An antibody Fv against a Halobacteriales restriction endonuclease

The site on this Halobacteriales restriction endonuclease posed a mixed chemical problem: aliphatic and aromatic side chains, mostly on helices, lay among acidic and basic ones. A binder had to cover the nonpolar surface without stranding charged groups away from water or a partner. All structures and outcomes here came from computational prediction, and real binding may differ.

Target sequence, possibly a single domain: MDVVGHADEHFVAVELEWRRADPVNNTAKLLYYVDEGELDDYDRISVFQVFTGYYDLASGGISSKREIAEFVGDVAADSFSQVSFSPVTFGLEPPKRGGEWPEEWEAVAEETVEKIVRRV

Starting Fv: VH: EVQLVESGGGLVQPGGSLRLSCAASGFNVRYIPMHWVRQAPGKGLEWVASILPLINFAYYADSVKGRFTISADTSKNTAYLQMNSLRAEDTAVYYCARNGDVFDDDLFNTIVYWGQGTLVTVSS VL: DIQMTQSPSSLSASVGDRVTITCRASQDIDDDLAWYQQKPGKAPKLLIYSASSLQSGVPSRFSGSRSGTDFTLTISSLQPEDFATYYCQQDYDFPSPITFGQGTKVEIK

A model of the two together, with the target as the first chain:
Amino acid sequence: MDVVGHADEHFVAVELEWRRADPVNNTAKLLYYVDEGELDDYDRISVFQVFTGYYDLASGGISSKREIAEFVGDVAADSFSQVSFSPVTFGLEPPKRGGEWPEEWEAVAEETVEKIVRRV
Amino acid sequence: EVQLVESGGGLVQPGGSLRLSCAASGFNVRYIPMHWVRQAPGKGLEWVASILPLINFAYYADSVKGRFTISADTSKNTAYLQMNSLRAEDTAVYYCARNGDVFDDDLFNTIVYWGQGTLVTVSS
Amino acid sequence: DIQMTQSPSSLSASVGDRVTITCRASQDIDDDLAWYQQKPGKAPKLLIYSASSLQSGVPSRFSGSRSGTDFTLTISSLQPEDFATYYCQQDYDFPSPITFGQGTKVEIK
């Protein structure tokens, strides 16, 4: 998990999905920890998966990799009632190898944090 | 040491049923994607079915949907393939296989370990 | 479904030859391709994962590469123990079907 926080019995994790080919692996790791009792002190576990524009289709939909991650999250939430998975869009496409982030990345990052905070 | 040992193969008539078992050791089946892959005599490898035991999610090749069921019993650390309505074209060596460890970011989505295989012959 | 077209179906080569086997995916699969070696009567063995990464314990004469949807397994100097059938395999689009190439039989002259 890339960023974690908690308040009372609510564990919040933020996973950054820049160009990872396998968001499903992050879900499997979390469920391993939940199943092993590592998070038993919490009543609620909220996972925010932050997907960059890499996962957006030019046609206006979302990529199959993101759709699959959301599907696995939904199935996992049915099996682990204290766990929720929420997709969040980071509104910039990451640069390809050796490139630089677009100039407005800080503003987009602040907007993304606000989306997460409103949903906690 | 990771080991996968298949059993339950044999001769069966068309329309019959068999249950294959894959006894696992050296890891916990609950956390690892498990697969059945078959190979007809003299032919290539064909994926049959996979299961993610942690979330009880299974998926199948079109050629076996509705006839085969993959399952896992985590208390016995064993995966199964229930094969019903068997046909001559199901004759093959059936391999049990698993992916890399859940914490191996490089190999988690790759089939890494294979059993020795068990032969299923469907013949009248 | 994602089809993997593997070529050639068989080849014969001498010890020391450079051998190249190709797989073409029917769509973009990123680097989600593995190569397996299978000797007669044995289970497959992983050689290459993520298109180009060498599995632990595999000799360095094996290498993998990608150009778009074309993937290549190369054996830089063929050895007698490399007599086997080679398969590519993709798993790009879970829970879409996993698919293998049809295999390439390598025979040593």

Numbering is sequential along each chain. Binder residues are labelled VH or VL, and unlabelled residues belong to the target. The starting Fv served as the first lead.

1. Together, VH L54D, V102A and N109D reduced predicted binding. VH Leu54 had rested on Leu31 and Asp35, VH Val102 on Ala28 and Lys29, and VH Asn109 had hydrogen-bonded to Asp22. No reliable pose emerged, but placing carboxylates beside two target aspartates while trimming a nonpolar contact plausibly explained the loss.

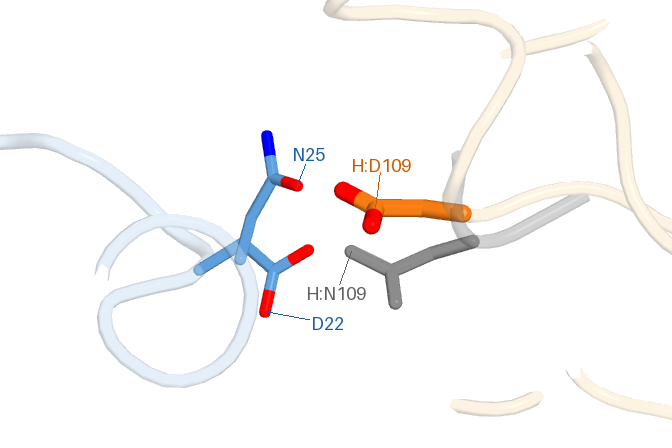
VH N109D near Asp22 and Asn25, overlaid on the earlier pose, with the old side chain gray, the new one orange and target residues blue. Here and below, any dashes link polar atoms that lie close in one sampled model; the description keeps to bonds found in a majority of the models.

2. The pairing of VH F103I and D105Y was computed to be unfavorable. VH Phe103 had lain against Lys29, Tyr32 and Tyr33, while VH Asp105 formed a salt bridge with Lys29. The variant could not be placed confidently; losing the ring, the charge or both may have been responsible.

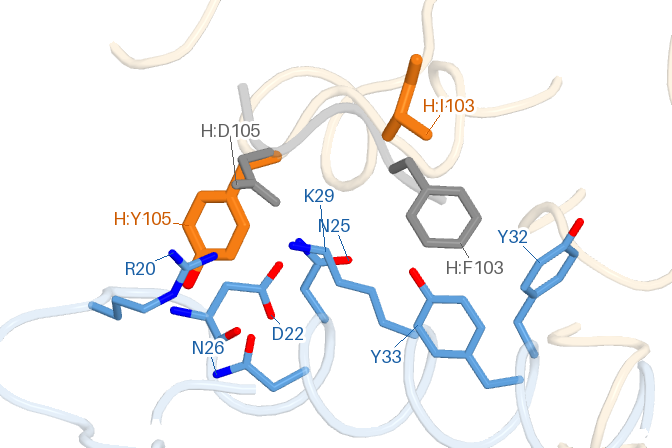
VH D105Y and F103I overlaid on the earlier pose, near Lys29, Tyr32 and Tyr33.

3. With VH R30Y and F108Q, computed binding went down. Tyrosine could not reproduce the salt bridge from VH Arg30 to Asp35, and glutamine offered a polar amide where VH Phe108 had covered Asn25 and Ala28. Either could have mattered, and the pose was too uncertain to distinguish them.

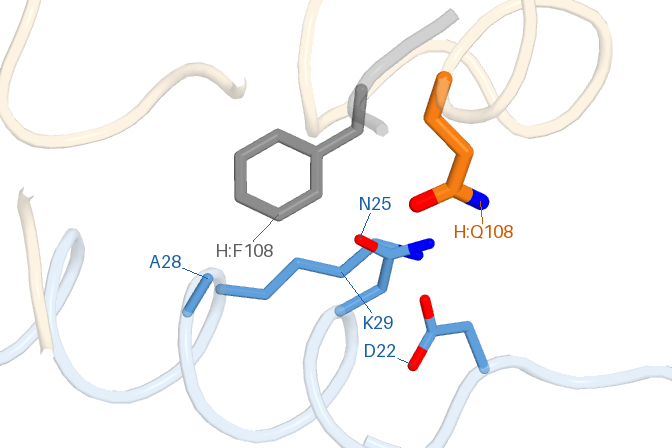
VH F108Q with Asp22, Asn25, Ala28 and Lys29.

4. VL D93A alone gave a predicted gain and became the current lead. The aspartate had hydrogen-bonded to Ser64, whereas the alanine packed against Lys65. VH Phe108 and VL Phe94 also reached Val24, and VL Asp30 formed a salt bridge with Lys65. A small neutral side chain apparently let the neighboring residues settle more closely, outweighing the lost hydrogen bond.

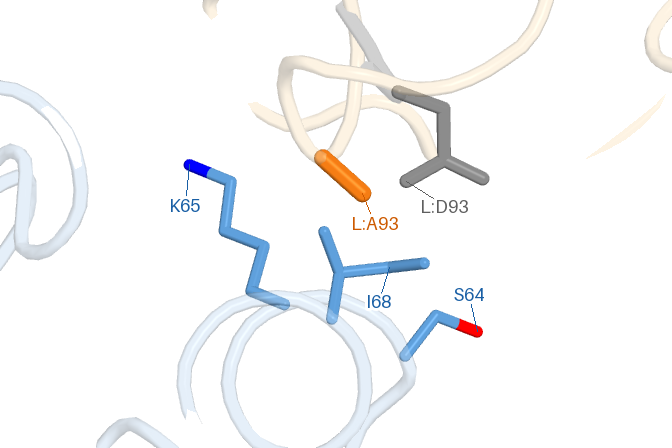
VL D93A with Ser64, Lys65 and Ile68.

5. Predicted binding improved with VH L54I and N109S, and both were carried forward. In the current lead, VH Leu54 had touched Ala28, Leu31 and Phe80; isoleucine kept the latter two, preserving a nonpolar match. VH Ser109 gave up the asparagine's hydrogen bond to Asp22 and only grazed Ala21. These contacts did not explain the gain, and neither change was tested alone.

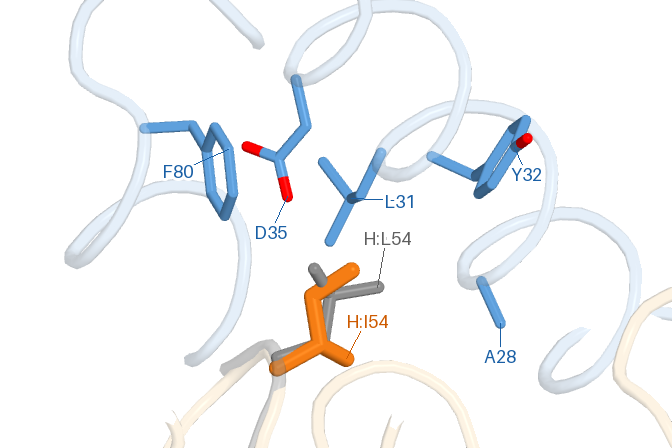
VH L54I with Ala28, Leu31 and Phe80.

6. Combining VH F108D with VL D30V and S96F produced a large predicted loss. VH Asp108 made a backbone hydrogen bond with Asn25 but abandoned the ring's contacts with Val24 and Ala28. VL Val30 touched Tyr54 without the aspartate's hydrogen bond to it or salt bridge to Lys65, and VL position 96 remained marginal to Ile68. VH Val102 and VL Ala93 also lost contacts. Mismatched polarity at VH 108 and VL 30 was a likely cause.

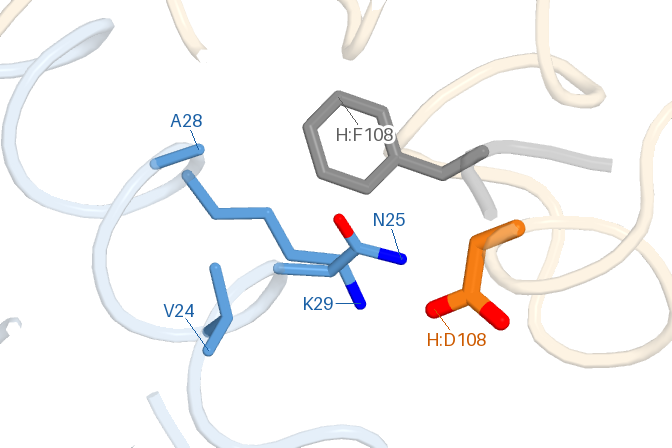
VH F108D with Val24, Asn25, Ala28 and Lys29.

7. VH Y31N and V102Y, made with VL D91Y, were computed to be strongly unfavorable. VH Asn31 kept contact with Tyr32 but hydrogen-bonded to Glu36 instead of Asp35. VH Tyr102 left the valine's place at Asn25, Ala28 and Lys29 for Tyr32, Tyr33 and Glu36, while VL Tyr91 merely brushed Asp22. The Fv shifted, drawing VH Phe103 off Lys29 and Tyr32, perhaps because a ring was too bulky at VH 102.

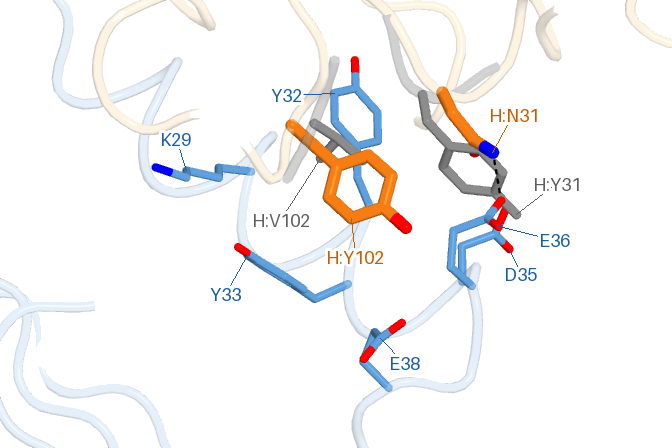
VH V102Y and Y31N near Tyr32, Tyr33, Asp35 and Glu36, with the old binder overlaid on the new pose.

8. Computed binding fell sharply with VH Y31K and VL A93V, and no dependable pose was found. VH Tyr31 had both packed against Tyr32 and hydrogen-bonded to Asp35, a dual role that lysine might not fill despite its complementary charge. A branched valine could also have crowded Lys65, where VL Ala93 had fitted.

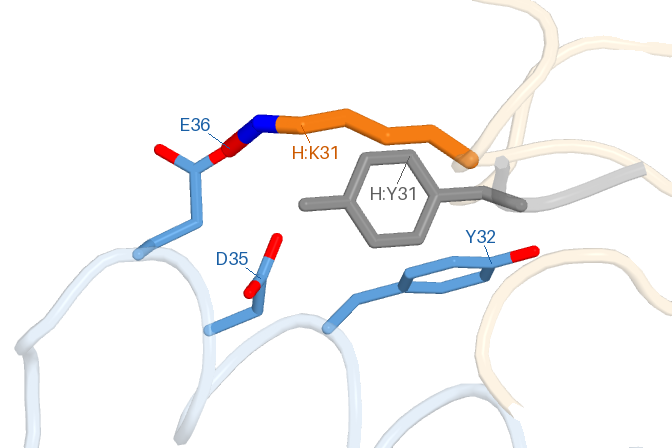
VH Y31K with Tyr32, Asp35 and Glu36.

9. VH V102L with VL D31W left predicted binding essentially unchanged, so neither was kept. The leucine retained Ala28 and Lys29 and reached Tyr32, but lacked the backbone hydrogen bond to Asn25. The tryptophan met Arg20 from a previously unengaged position. VH Ser109 gained contact with Asp22 as VH Phe108 lost Val24, suggesting that gains and losses roughly cancelled.

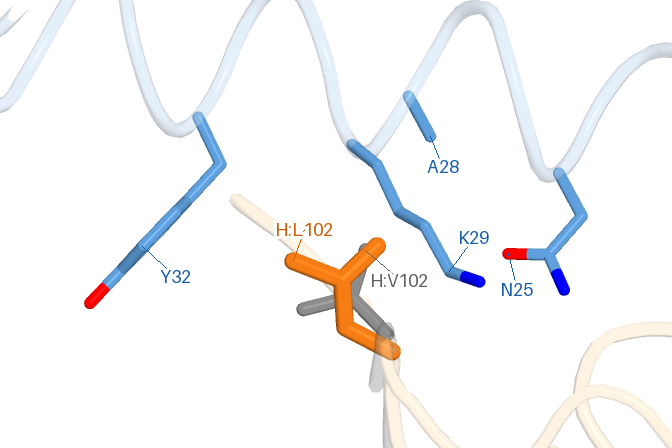
VH V102L with Asn25, Ala28, Lys29 and Tyr32.

10. A large predicted loss followed VH F103Y and VL Y92F. VH Tyr103 scarcely reached Tyr33, where phenylalanine had covered Lys29, Tyr32 and Tyr33, and VL Phe92 left Lys65 for a glancing contact with Ala21. The whole pose moved, and VH Val102 lost its hold on Asn25 and Ala28. Although only one hydroxyl was added and another removed, at least one of these positions seemed sensitive to that difference.

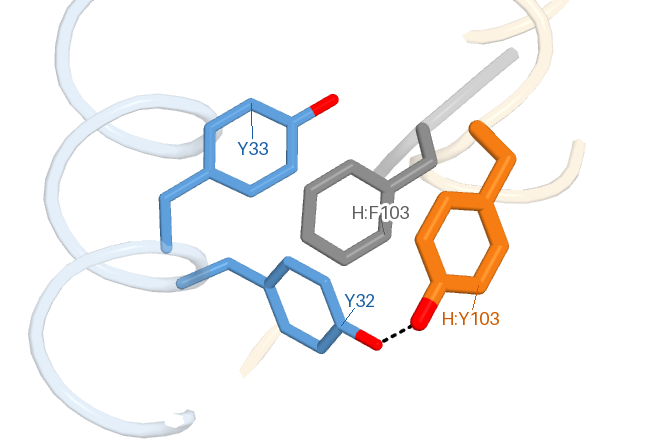
VH F103Y near Tyr32 and Tyr33, with the old binder overlaid on the new pose.

11. VH V102I and VL P95G were computed to be about neutral and were not retained. Like leucine, the isoleucine added Tyr32 but lost the backbone bond to Asn25. The glycine relinquished the proline's packing on Val24, Ile68 and Val72, staying only faintly in touch with Ile68. New contacts from VH Phe57 to Val72 and Val75 may have compensated, although VH Phe108 left Val24 and the VL Asp30 salt bridge disappeared.

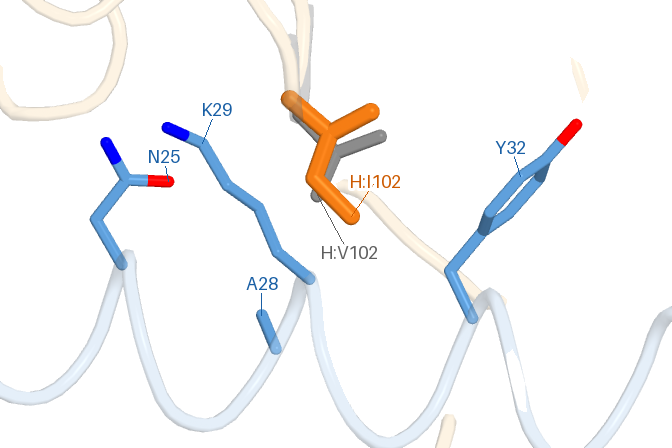
VH V102I with Asn25, Ala28, Lys29 and Tyr32.

12. Changing CDR-H2 through VH I54F, I55K and F57L greatly reduced predicted binding. VH Ile54 had covered Leu31 and Phe80, VH Ile55 had met Val75 and Ala76, and VH Phe57 had rested on Phe71. The variant had no trustworthy pose, but altered shapes and a new charge could all have disturbed this nonpolar patch.

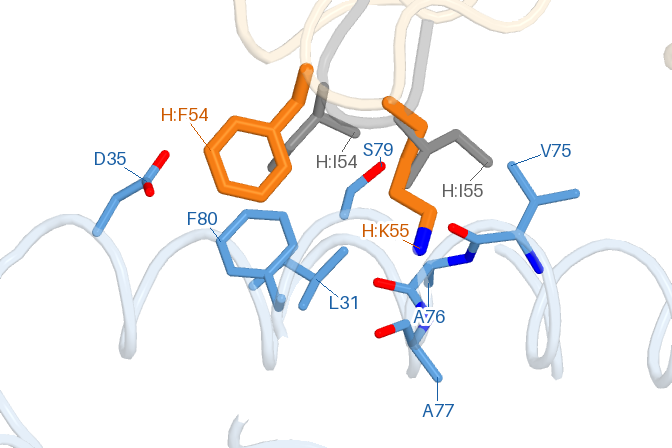
VH I54F and I55K overlaid on the earlier pose, near Leu31, Val75, Ala76 and Phe80.

13. For VL D91E with F94D, computed binding went down steeply. VL Asp91 had made no lasting contact, whereas VL Phe94 had packed against Val24. Replacing that ring with a carboxylate seemed the likelier cause, although the paired changes and an unresolved pose left this uncertain.

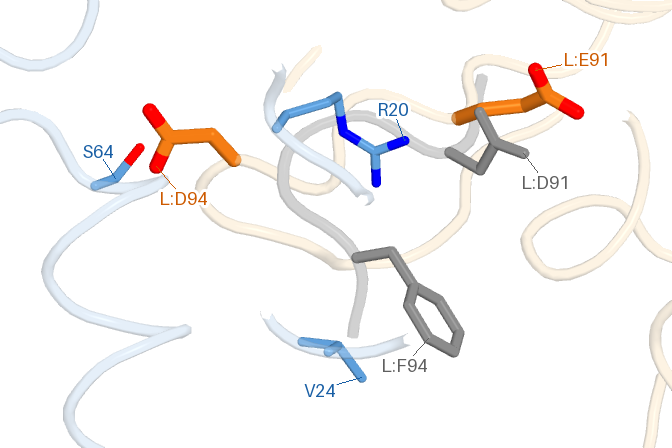
VL F94D and D91E overlaid on the earlier pose, near Arg20, Val24 and Ser64.

14. VH V29I made no appreciable difference to predicted binding, and the current lead stood. Neither side chain engaged the target consistently, so the extra carbon presumably had little bearing on the interface.

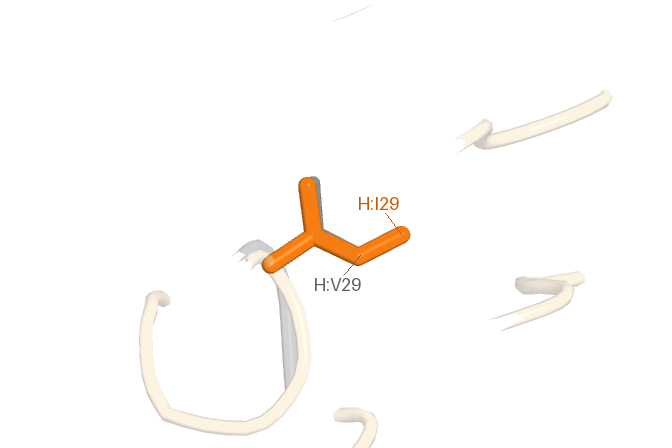
VH V29I, with no target residue near enough to be drawn.

15. The combination of VH N99S, VH V102L and VL P95G was computed to be favorable and became the current lead. VH Leu102 now reached Tyr32 while keeping Ala28, Lys29 and the backbone bond to Asn25. VL Gly95 again shed the proline's packing, and VH Phe57 gained Val72. VH Asp105 paired with Arg20 and VH Ser109 hydrogen-bonded to Asp22, although VL Asp30 lost its salt bridge. VH 99 had no steady target contact as either residue. Since the other two changes had each appeared in neutral variants, the serine may have helped indirectly by reshaping CDR-H3, or the changes may have acted jointly.

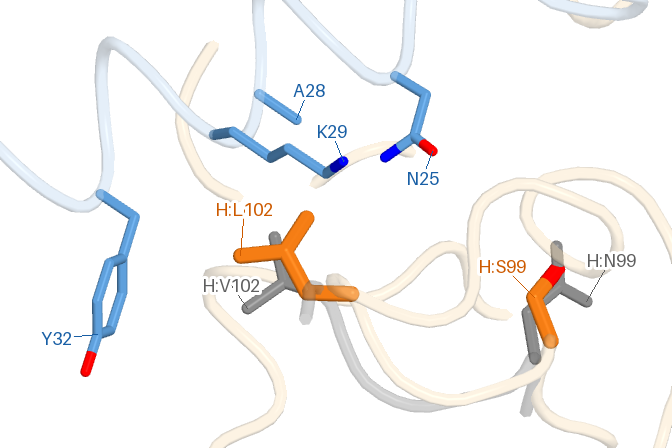
VH V102L and N99S, shown with Asn25, Ala28, Lys29 and Tyr32.

16. VL G95N on its own brought a predicted loss. Asparagine packed against Ile68 more fully than glycine had, and VH Phe57 gained Val75. However, VL Tyr92 lost its backbone hydrogen bond to Lys65, and VL Phe94 its packing on Asp22. The amide probably suited nonpolar Ile68 poorly or altered the loop enough to displace these neighbors.

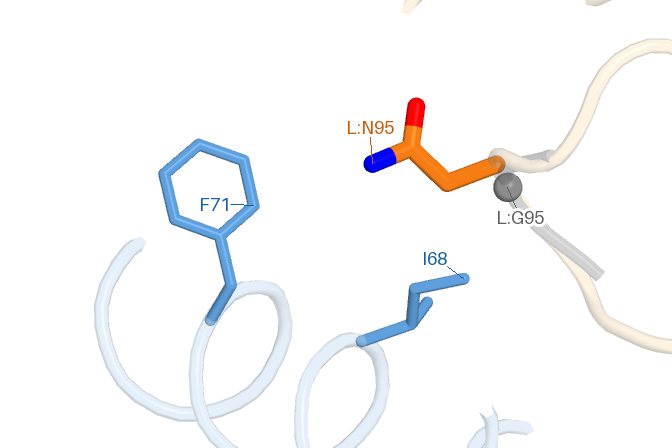
VL G95N with Ile68 and Phe71.

Variant 15 was the best design overall, with a confidently modelled interface and a large predicted gain over the start. It carried VH L54I, N99S, V102L and N109S, together with VL D93A and P95G.

Final Fv: VH: EVQLVESGGGLVQPGGSLRLSCAASGFNVRYIPMHWVRQAPGKGLEWVASILPIINFAYYADSVKGRFTISADTSKNTAYLQMNSLRAEDTAVYYCARSGDLFDDDLFSTIVYWGQGTLVTVSS VL: DIQMTQSPSSLSASVGDRVTITCRASQDIDDDLAWYQQKPGKAPKLLIYSASSLQSGVPSRFSGSRSGTDFTLTISSLQPEDFATYYCQQDYAFGSPITFGQGTKVEIK

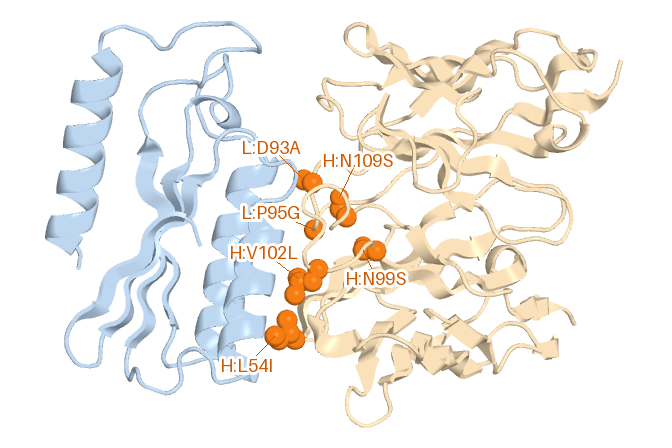
The final complex, with the target pale blue, the binder pale orange and side chains that differ from the start as orange spheres.

The predictions favored a nonpolar center with polar partners around it. In CDR-H3, this meant a medium aliphatic residue at VH 102 and phenylalanines at VH 103 and 108, covering the helix from Val24 to Tyr33. VH Ile54, Ile55 and Phe57 matched the hydrophobic surface around Leu31, Phe71, Val75 and Phe80. CDR-L3 was best served by VL Tyr92 and a small neutral VL Ala93 against Lys65, VL Phe94 on Val24, and glycine rather than asparagine at VL 95. The polar contacts to preserve were VH Arg30 and Tyr31 with Asp35, VH Asp105 with Arg20 and Lys29, VH Ser109 with Asp22, VL Asp30 with Tyr54, and VL Asp32 with Lys65.

The predictions disfavored variants that put charges on nonpolar patches, placed carboxylates beside target aspartates, removed contacting rings or introduced tyrosine at VH 102 or 103. Because most changes were made in groups, these preferences were firmest at VL 93 and 95, where single changes altered the outcome.